# Variants of a Nanobody Against 2-Phospho-L-Lactate Guanylyltransferase

The most distinctive residue of the site was a glutamate on a target helix, set between a proline and an aspartate and followed closely by a leucine. It offered a binder negative charge beside greasy surface. The target was the bacterial enzyme 2-phospho-L-lactate guanylyltransferase, which takes part in the biosynthesis of a redox coenzyme.

Target sequence: MRTRSVSEAPAGASRLIVFTRYPEAGKTKTRMIPALGPEGAAELQVALTRHALRVAADYCAQNAGEWEVRFAGGDAVKMGQCFGADHDYRPQAGGDLGRRLAQAVAAAFDEHARRVVVIGADCPALHAGLLGQAMRALRDSDVVLGPAVDGGYYLIGMRQDQPQLFRGIDWGSDRVREQTLCKAKQSQLRVHCLRPLSDVDRPEDLSLCERYLSGYRAAKK

The binder was a nanobody, and both chains are numbered sequentially from their first residue.

Starting nanobody: QVQLQQSGGGLVQAGGSLRLSCAASGRTSGILATGWFRQAPGKEREFVGGIILVIDLITYADSVRGRFTISRDDAKATVYLQMNSLKPEDTAVYYCATLLLPTSGGSKSAEKIWGQGTQVTVSS

Predicted structure:
Amino acid sequence: MRTRSVSEAPAGASRLIVFTRYPEAGKTKTRMIPALGPEGAAELQVALTRHALRVAADYCAQNAGEWEVRFAGGDAVKMGQCFGADHDYRPQAGGDLGRRLAQAVAAAFDEHARRVVVIGADCPALHAGLLGQAMRALRDSDVVLGPAVDGGYYLIGMRQDQPQLFRGIDWGSDRVREQTLCKAKQSQLRVHCLRPLSDVDRPEDLSLCERYLSGYRAAKK
Amino acid sequence: QVQLQQSGGGLVQAGGSLRLSCAASGRTSGILATGWFRQAPGKEREFVGGIILVIDLITYADSVRGRFTISRDDAKATVYLQMNSLKPEDTAVYYCATLLLPTSGGSKSAEKIWGQGTQVTVSS
């Protein structure tokens, strides 16, 4: 009787990668500096990153998934002092953002992940439910993309290594999502898009923090 | 529209204390953050400390950390700067500034509104 197996086969090992930068006064959230000072901008980056790491940890605990933090700047000790020592901190590779993303994703597939999802830390509305949607979408799609309002993405995931999605991209422009989708179409990949989210980059974006980071200040103390 | 009224300041001996106030009036519900800045003669204006009001996140410049404290009174729409252990190098004109969410009807940048400034003089 096959009715025992109404539970579907496992989707395969998943890997969640958080891409972030070590927060340094003067070097992070620089568009916030005129409003918040260099120290305030860096502390905002800390708050946003801690929120993203909490979302990642909560998702993976509930789903028995693996995850890691890929950082630029600082070192693993400094990252641990700032965000907790018990996370898997790995440095980003050299080169532009495309090379860094491609290497992190390839390493995860080389470590036998079947689904790899990468997120940033700039969209505080990201939550574990959207991570679940992303992982489920990779059962039926080759690529999942979480679009950011600024023309980039807050999430990209795939079920096979697709390094061409990271080549020839004008990083930092409002064309990143468009160019990535064009590369996916050229490779005949099926793409699932999640709902768009707004990033926190400019002073007017601080209004987003009230809804999504207010628990942060209460819990952090 | 928002207007800022500063109070406090004056002359104090080194080691002394002063408290500055930044009271907002008008459309105060749109205020996202309040910062304190200072400008000494012949120098550029510098950040002293600030608060992101919507998440109660307070930060300080390294030069004042441990000596200055920011607090708020939401009922009075007022932010305070308590300055302790004052040094002659703290002598400056102190300004508060608020970051104000744009009015409805358009997607525009947040507006920065400045207080009138108050002199703080620390004698040795």

The glutamate is target Glu204, with Pro203 before it and Leu206 just beyond. In the starting model, binder Ala110 in CDR3 lay against Pro203 and Glu204, and its backbone hydrogen-bonded to Glu204. Binder Leu32 (CDR1) and Ile52 (CDR2) covered target Leu206, and Ile52 also met Leu36. Further along CDR2, Val54, Leu57 and Thr59 lined a surface rich in target glutamates. Each variant below was built on the best design so far and compared with it. Structures and outcomes alike were computed; no effect described here has been tested at the bench.

## 1. p.Ala110Tyr

This mutation replaced the small CDR3 residue beside target Glu204 with a large aromatic one, and it was predicted to be strongly deleterious. Ala110 had rested on target Pro203 and Glu204 while its backbone bonded to Glu204. With Tyr110 the model no longer placed the nanobody reliably, so no new contacts could be read. The likeliest reason is size: a tyrosine side chain needs far more room than a methyl group. The starting design was retained.

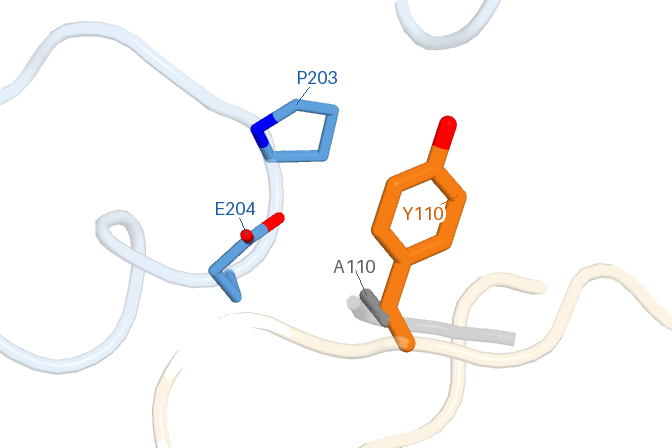
Close-up of p.Ala110Tyr with target Pro203 and Glu204; the old side chain is gray, the new one orange and the target's residues blue. The close-ups each come from a single predicted structure, whose polar contacts are dashed; the text follows the consensus of the predictions, so the two can differ.

## 2. p.Ser109Phe

One position earlier in CDR3, a small polar residue became a large aromatic one, and the effect was predicted to be neutral. Ser109 had only grazed target Glu204, whereas Phe109 lay firmly against it. Framework Phe47 also gained contact with target Pro38. The extra contact may have counted for little because an aromatic ring gains only modestly from a charged carboxylate. The mutation was not carried forward.

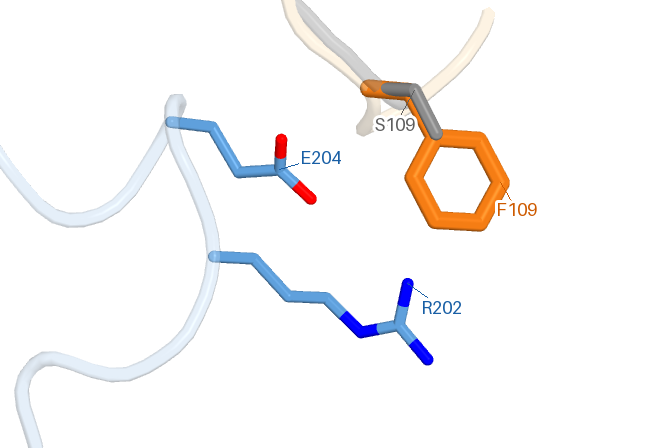
Close-up of p.Ser109Phe with target Arg202 and Glu204.

## 3. p.Leu32Arg/p.Ile55Leu/p.Lys108Arg

This variant changed one residue in each CDR, and it underperformed the best design so far in silico by a wide margin. Leu32 had covered target Leu206 and Ser207, Ile55 had touched Cys209 and Leu213, and Lys108 had skimmed Glu204. None of the replacements was placed with confidence. Putting a charged arginine where leucine had met Leu206 is a plausible cause, but the three mutations came together and the loss cannot be assigned to one. The starting design still stood.

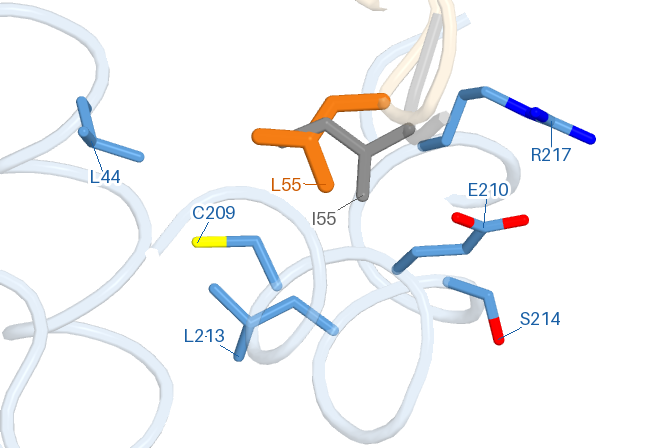
Close-up of p.Ile55Leu with target Leu44, Cys209, Glu210, Leu213, Ser214 and Arg217.

## 4. p.Ile52Met/p.Asp56Gln/p.Ala110Phe

Two CDR2 mutations were joined to another aromatic residue at position 110, and predicted binding was greatly reduced. Previously, Ile52 had sat against target Leu36 and Leu206, Asp56 against Arg217, and Ala110 against Pro203 and Glu204. The model gave no dependable placement for the new residues. Phe110 brought the same problem of bulk suspected for Tyr110, although Asp56Gln also removed a negative charge beside an arginine. The shares of the three remained unresolved, and none was kept.

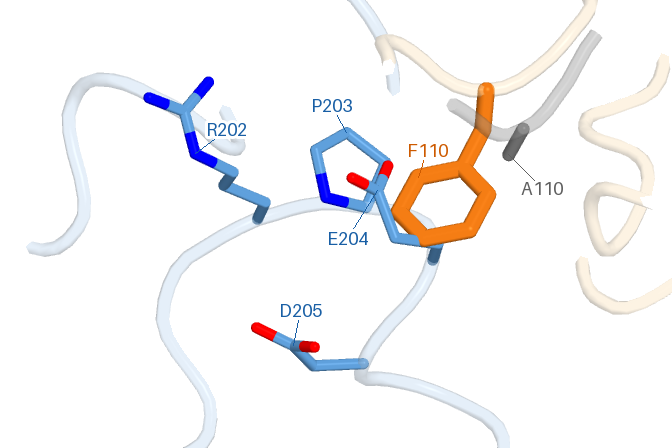
Close-up of p.Ala110Phe, laid onto the earlier design's pose, with target Arg202, Pro203, Glu204 and Asp205.

## 5. p.Ile31Glu

This CDR1 mutation exchanged a greasy side chain for an acidic one, and it was predicted to be beneficial. Neither Ile31 nor Glu31 kept a steady contact with the target. The visible changes were elsewhere: Phe47 reached target Pro38, and Ile52 reached Leu44. These small gains agree with the improvement, but the contacts do not show how residue 31 produced them. Glu31 was carried forward into the best design so far.

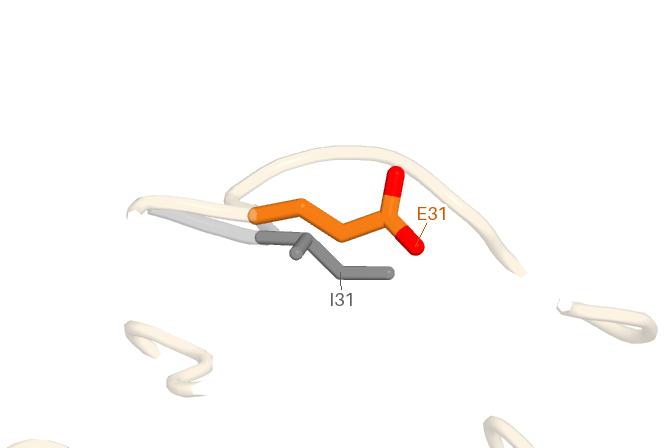
Close-up of p.Ile31Glu; no target residue is close enough to be drawn.

## 6. p.Lys112Tyr

Near the end of CDR3, a flexible basic residue was replaced by an aromatic one, and the mutation was predicted to impair binding. The Lys112 side chain had hydrogen-bonded to the backbone of target Pro34. Tyr112 bonded to the backbone of Ala35 instead and also lay against that residue. On contacts alone this looks like a fair exchange, so they do not explain the loss; the bulk of the ring may have been a burden. Lys112 was retained.

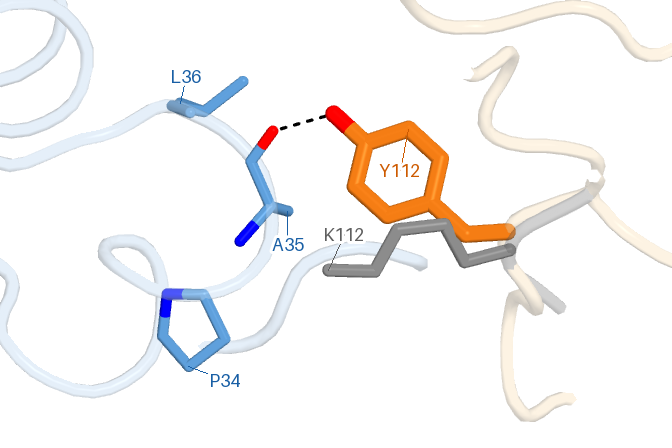
Close-up of p.Lys112Tyr with target Pro34, Ala35 and Leu36.

## 7. p.Ala110Ser

Here the CDR3 residue beside Glu204 stayed small but became polar, and predicted binding was reduced. Ala110 had touched both target Pro203 and Glu204. Ser110 formed a hydrogen bond to Glu204 and remained against it, but lost its contact with Pro203. The new bond evidently did not compensate in this background, perhaps because a polar group suits a proline surface less well. Alanine was kept.

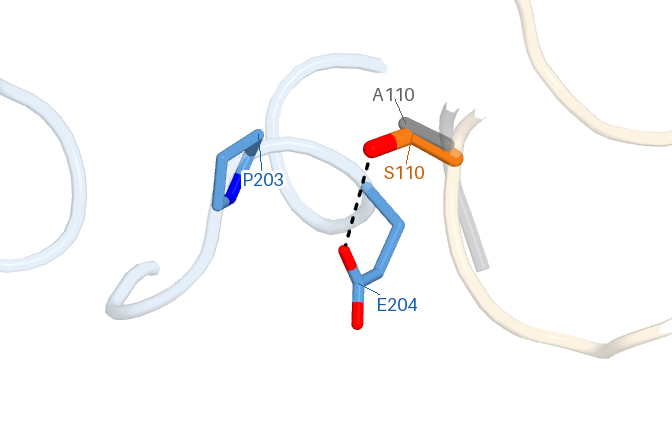
Close-up of p.Ala110Ser with target Pro203 and Glu204.

## 8. p.Leu100Arg/p.Lys108Arg/p.Ala110Ser

The same serine was tested with two arginines in CDR3, and the variant underperformed in silico. Residue 100 had no steady target contact before or after, and residue 108 only brushed Glu204 as either lysine or arginine. Ser110 again bonded to Glu204 and lost Pro203. Since Ala110Ser alone had also lowered the prediction, it probably accounts for much of the result, with no sign that the added positive charge offset it. The best design so far was unchanged.

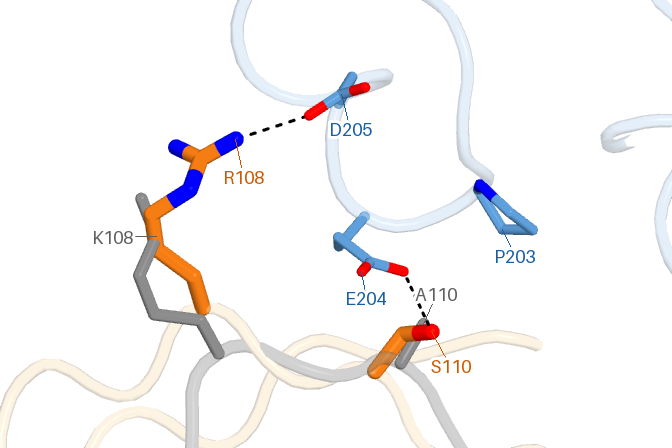
Close-up of p.Ala110Ser and p.Lys108Arg with target Pro203, Glu204 and Asp205.

## 9. p.Leu32Val/p.Val54Ile/p.Leu57Ala

Three hydrophobic residues in CDR1 and CDR2 were resized, and the combination was predicted to be deleterious. Val32 kept target Leu206 but lost Ser207. Ile54 gained Leu206 and Cys209 beside Glu210, whereas Ala57 gave up most of the surface that Leu57 had shared with Glu43 and Tyr216. Ile52 also lost Leu44 and Leu206. Trimming positions 32 and 57 may have cost more greasy contact than the larger residue 54 returned, although the three effects were not separated. None was adopted.

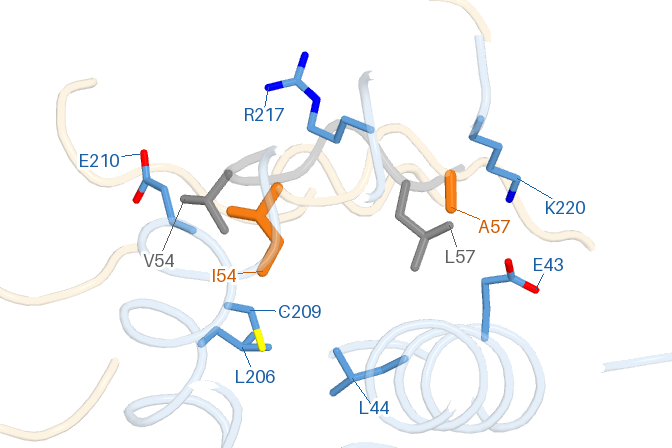
Close-up of p.Val54Ile and p.Leu57Ala with target Glu43, Leu44, Leu206, Cys209, Glu210, Arg217 and Lys220.

## 10. p.Ile52Leu

This mutation exchanged two side chains of equal size and different branching in CDR2, and it was predicted to be strongly deleterious. Ile52 had spanned target Leu36, Leu44 and Leu206; Leu52 held only Leu206. New contacts from Ile55 to Tyr216 and from Leu101 to Glu204 did not make up the difference. Because the change was made alone, it points to the shape of residue 52 as important. Isoleucine stayed.

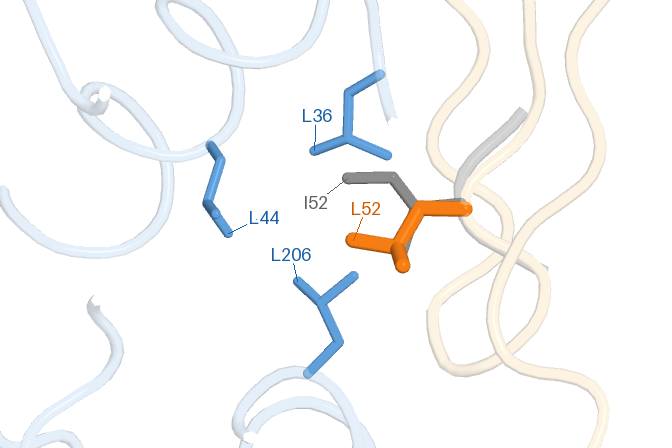
Close-up of p.Ile52Leu with target Leu36, Leu44 and Leu206.

## 11. p.Leu57His/p.Thr59Tyr/p.Ala110Ser

Two CDR2 mutations accompanied Ala110Ser, and predicted binding fell sharply. His57 kept target Glu43 but lost Tyr216. Tyr59 held on to Glu39, Gly40 and Glu43, and added contact with Leu36 and a hydrogen bond to its backbone. Ser110 stayed against Pro203 and Glu204, this time without a hydrogen bond. Meanwhile, Phe47 lost Pro38 and Ile52 lost Leu206. The drop was larger than for Ala110Ser alone, which suggests that the CDR2 changes added harm, possibly by displacing those neighbors. The best design so far was left as it was.

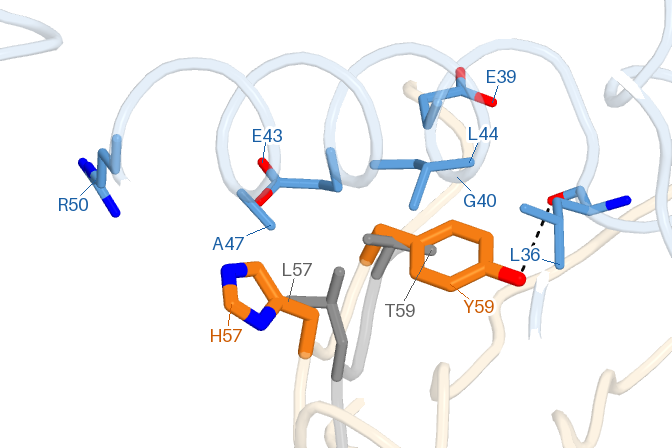
Close-up of p.Thr59Tyr and p.Leu57His with target Leu36, Glu39, Gly40, Glu43, Leu44, Ala47 and Arg50.

## 12. p.Lys108Arg

One basic CDR3 residue replaced another, and predicted binding was essentially unchanged. Both Lys108 and Arg108 made only marginal contact with target Glu204. The preserved positive charge fits the flat result. Lysine remained in place.

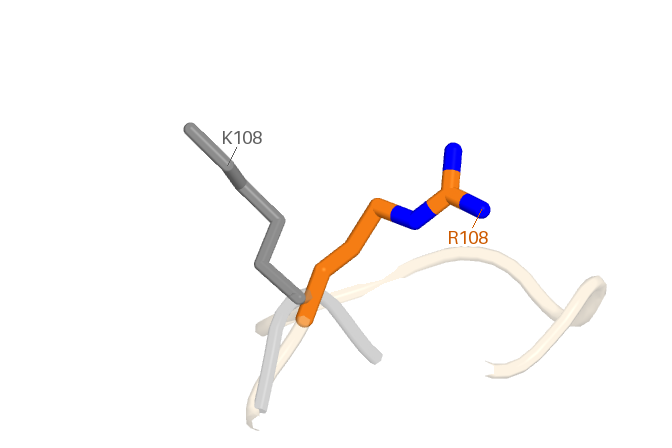
Close-up of p.Lys108Arg; no target residue is close enough to be drawn.

## 13. p.Lys108Arg/p.Ala110Ser/p.Lys112Leu

Three CDR3 mutations were combined, and the variant outperformed the best design so far in silico. Arg108 came near target Arg202, a pairing of like charges that would not be expected to help. Ser110 bonded to Glu204 and gave up Pro203, as it had when tested alone. Leu112 lost the lysine's bond to the Pro34 backbone but settled against Ala35, a greasy match. Arg108 alone had been neutral and Ser110 alone unfavorable, so the gain probably depended on Leu112, by itself or together with its partners; Leu112 was not tested alone. All three mutations were carried forward alongside Glu31.

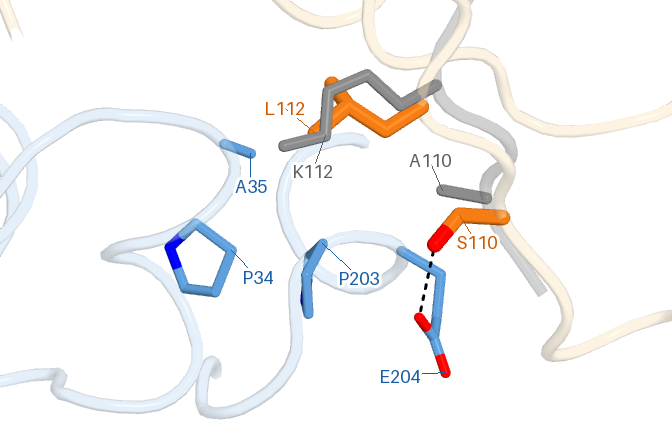
Close-up of p.Ala110Ser and p.Lys112Leu with target Pro34, Ala35, Pro203 and Glu204.

## 14. p.Leu32Lys/p.Val54Met/p.Leu99Phe

One hydrophobic residue in each CDR was replaced, and the variant was predicted to be strongly deleterious. Leu32 had covered target Leu206 and Ser207, Val54 had met Glu210, and Leu99 had touched both Ala35 and Pro203. The model could not settle the replacements at the interface. A charged lysine in place of the leucine that met Leu206 is again a plausible contributor, but the group does not isolate it. The three original residues were kept.

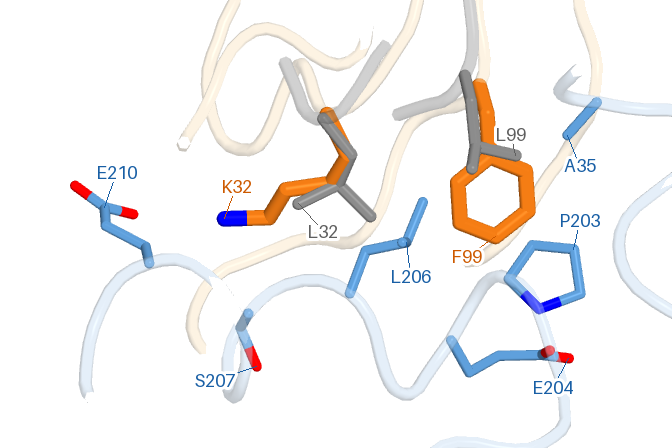
Close-up of p.Leu99Phe and p.Leu32Lys with target Ala35, Pro203, Glu204, Leu206, Ser207 and Glu210.

## 15. p.Ala33Ser

A small CDR1 residue gained a hydroxyl group, and the mutation was predicted to be neutral. Ala33 had lightly touched target Leu36 and Leu206; Ser33 did the same and also brushed Ala35. Such a small change at the margin of the contact would be expected to matter little. Alanine was retained.

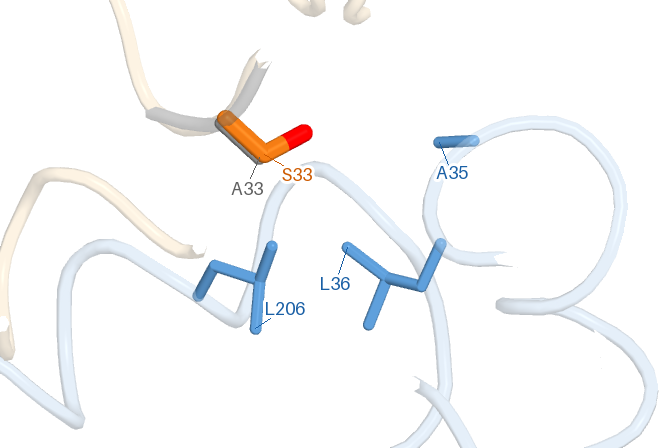
Close-up of p.Ala33Ser with target Ala35, Leu36 and Leu206.

## 16. p.Leu100Arg

This CDR3 mutation exchanged a greasy side chain for a basic one, with no appreciable change in predicted binding. Neither Leu100 nor Arg100 held a steady contact with the target, which is consistent with the flat outcome. Leucine was kept.

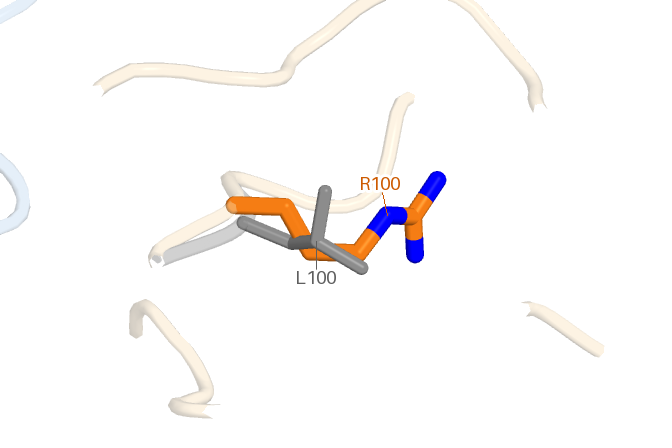
Close-up of p.Leu100Arg; no target residue is close enough to be drawn.

## The final design

The overall best design was p.Ile31Glu/p.Lys108Arg/p.Ala110Ser/p.Lys112Leu, predicted to be a large improvement on the starting nanobody, with a confidently modelled interface.

Final nanobody: QVQLQQSGGGLVQAGGSLRLSCAASGRTSGELATGWFRQAPGKEREFVGGIILVIDLITYADSVRGRFTISRDDAKATVYLQMNSLKPEDTAVYYCATLLLPTSGGSRSSELIWGQGTQVTVSS

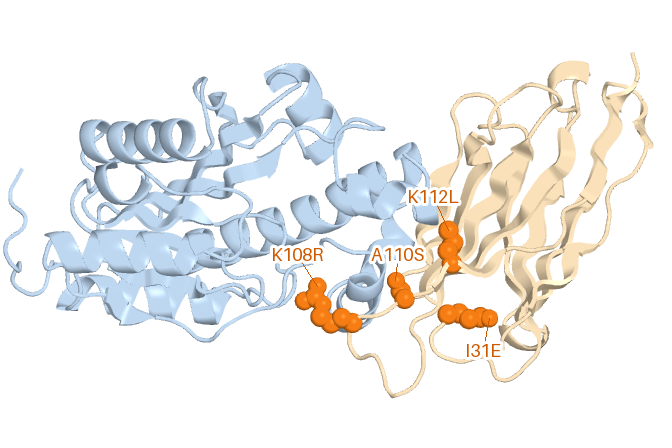
The whole final complex, with the target pale blue, the binder pale orange and the side chains that differ from the start shown as orange spheres.

## What the target site asks of a binder

The predictions favor a greasy center. Isoleucine at binder position 52, set among target Leu36, Leu44 and Leu206, had the clearest support, since even leucine there was costly. Leucine at position 32 covered Leu206 and Ser207; valine, arginine and lysine appeared there only in unsuccessful combinations, so avoiding charge is a reasonable but unproven rule. Leu57, against Glu43 and Tyr216, and Leu99, against Ala35 and Pro203, are likewise best kept, with the same reservation.

Beside Glu204, position 110 calls for a small side chain. Tyrosine alone was strongly unfavorable, and phenylalanine failed in company. Serine was unfavorable alone but belonged to the best design once Leu112 and Arg108 were present, so its value appears to depend on its surroundings. At position 112, leucine against Ala35 is favored within that combination, while tyrosine is better avoided.

Glutamate at position 31 was favored without a contact to explain it. Positions 33, 100 and 108 tolerated the single changes tried, as did position 109, and may offer room for other needs. Above all, the predictions favor protecting the hydrophobic center and avoiding bulk at position 110.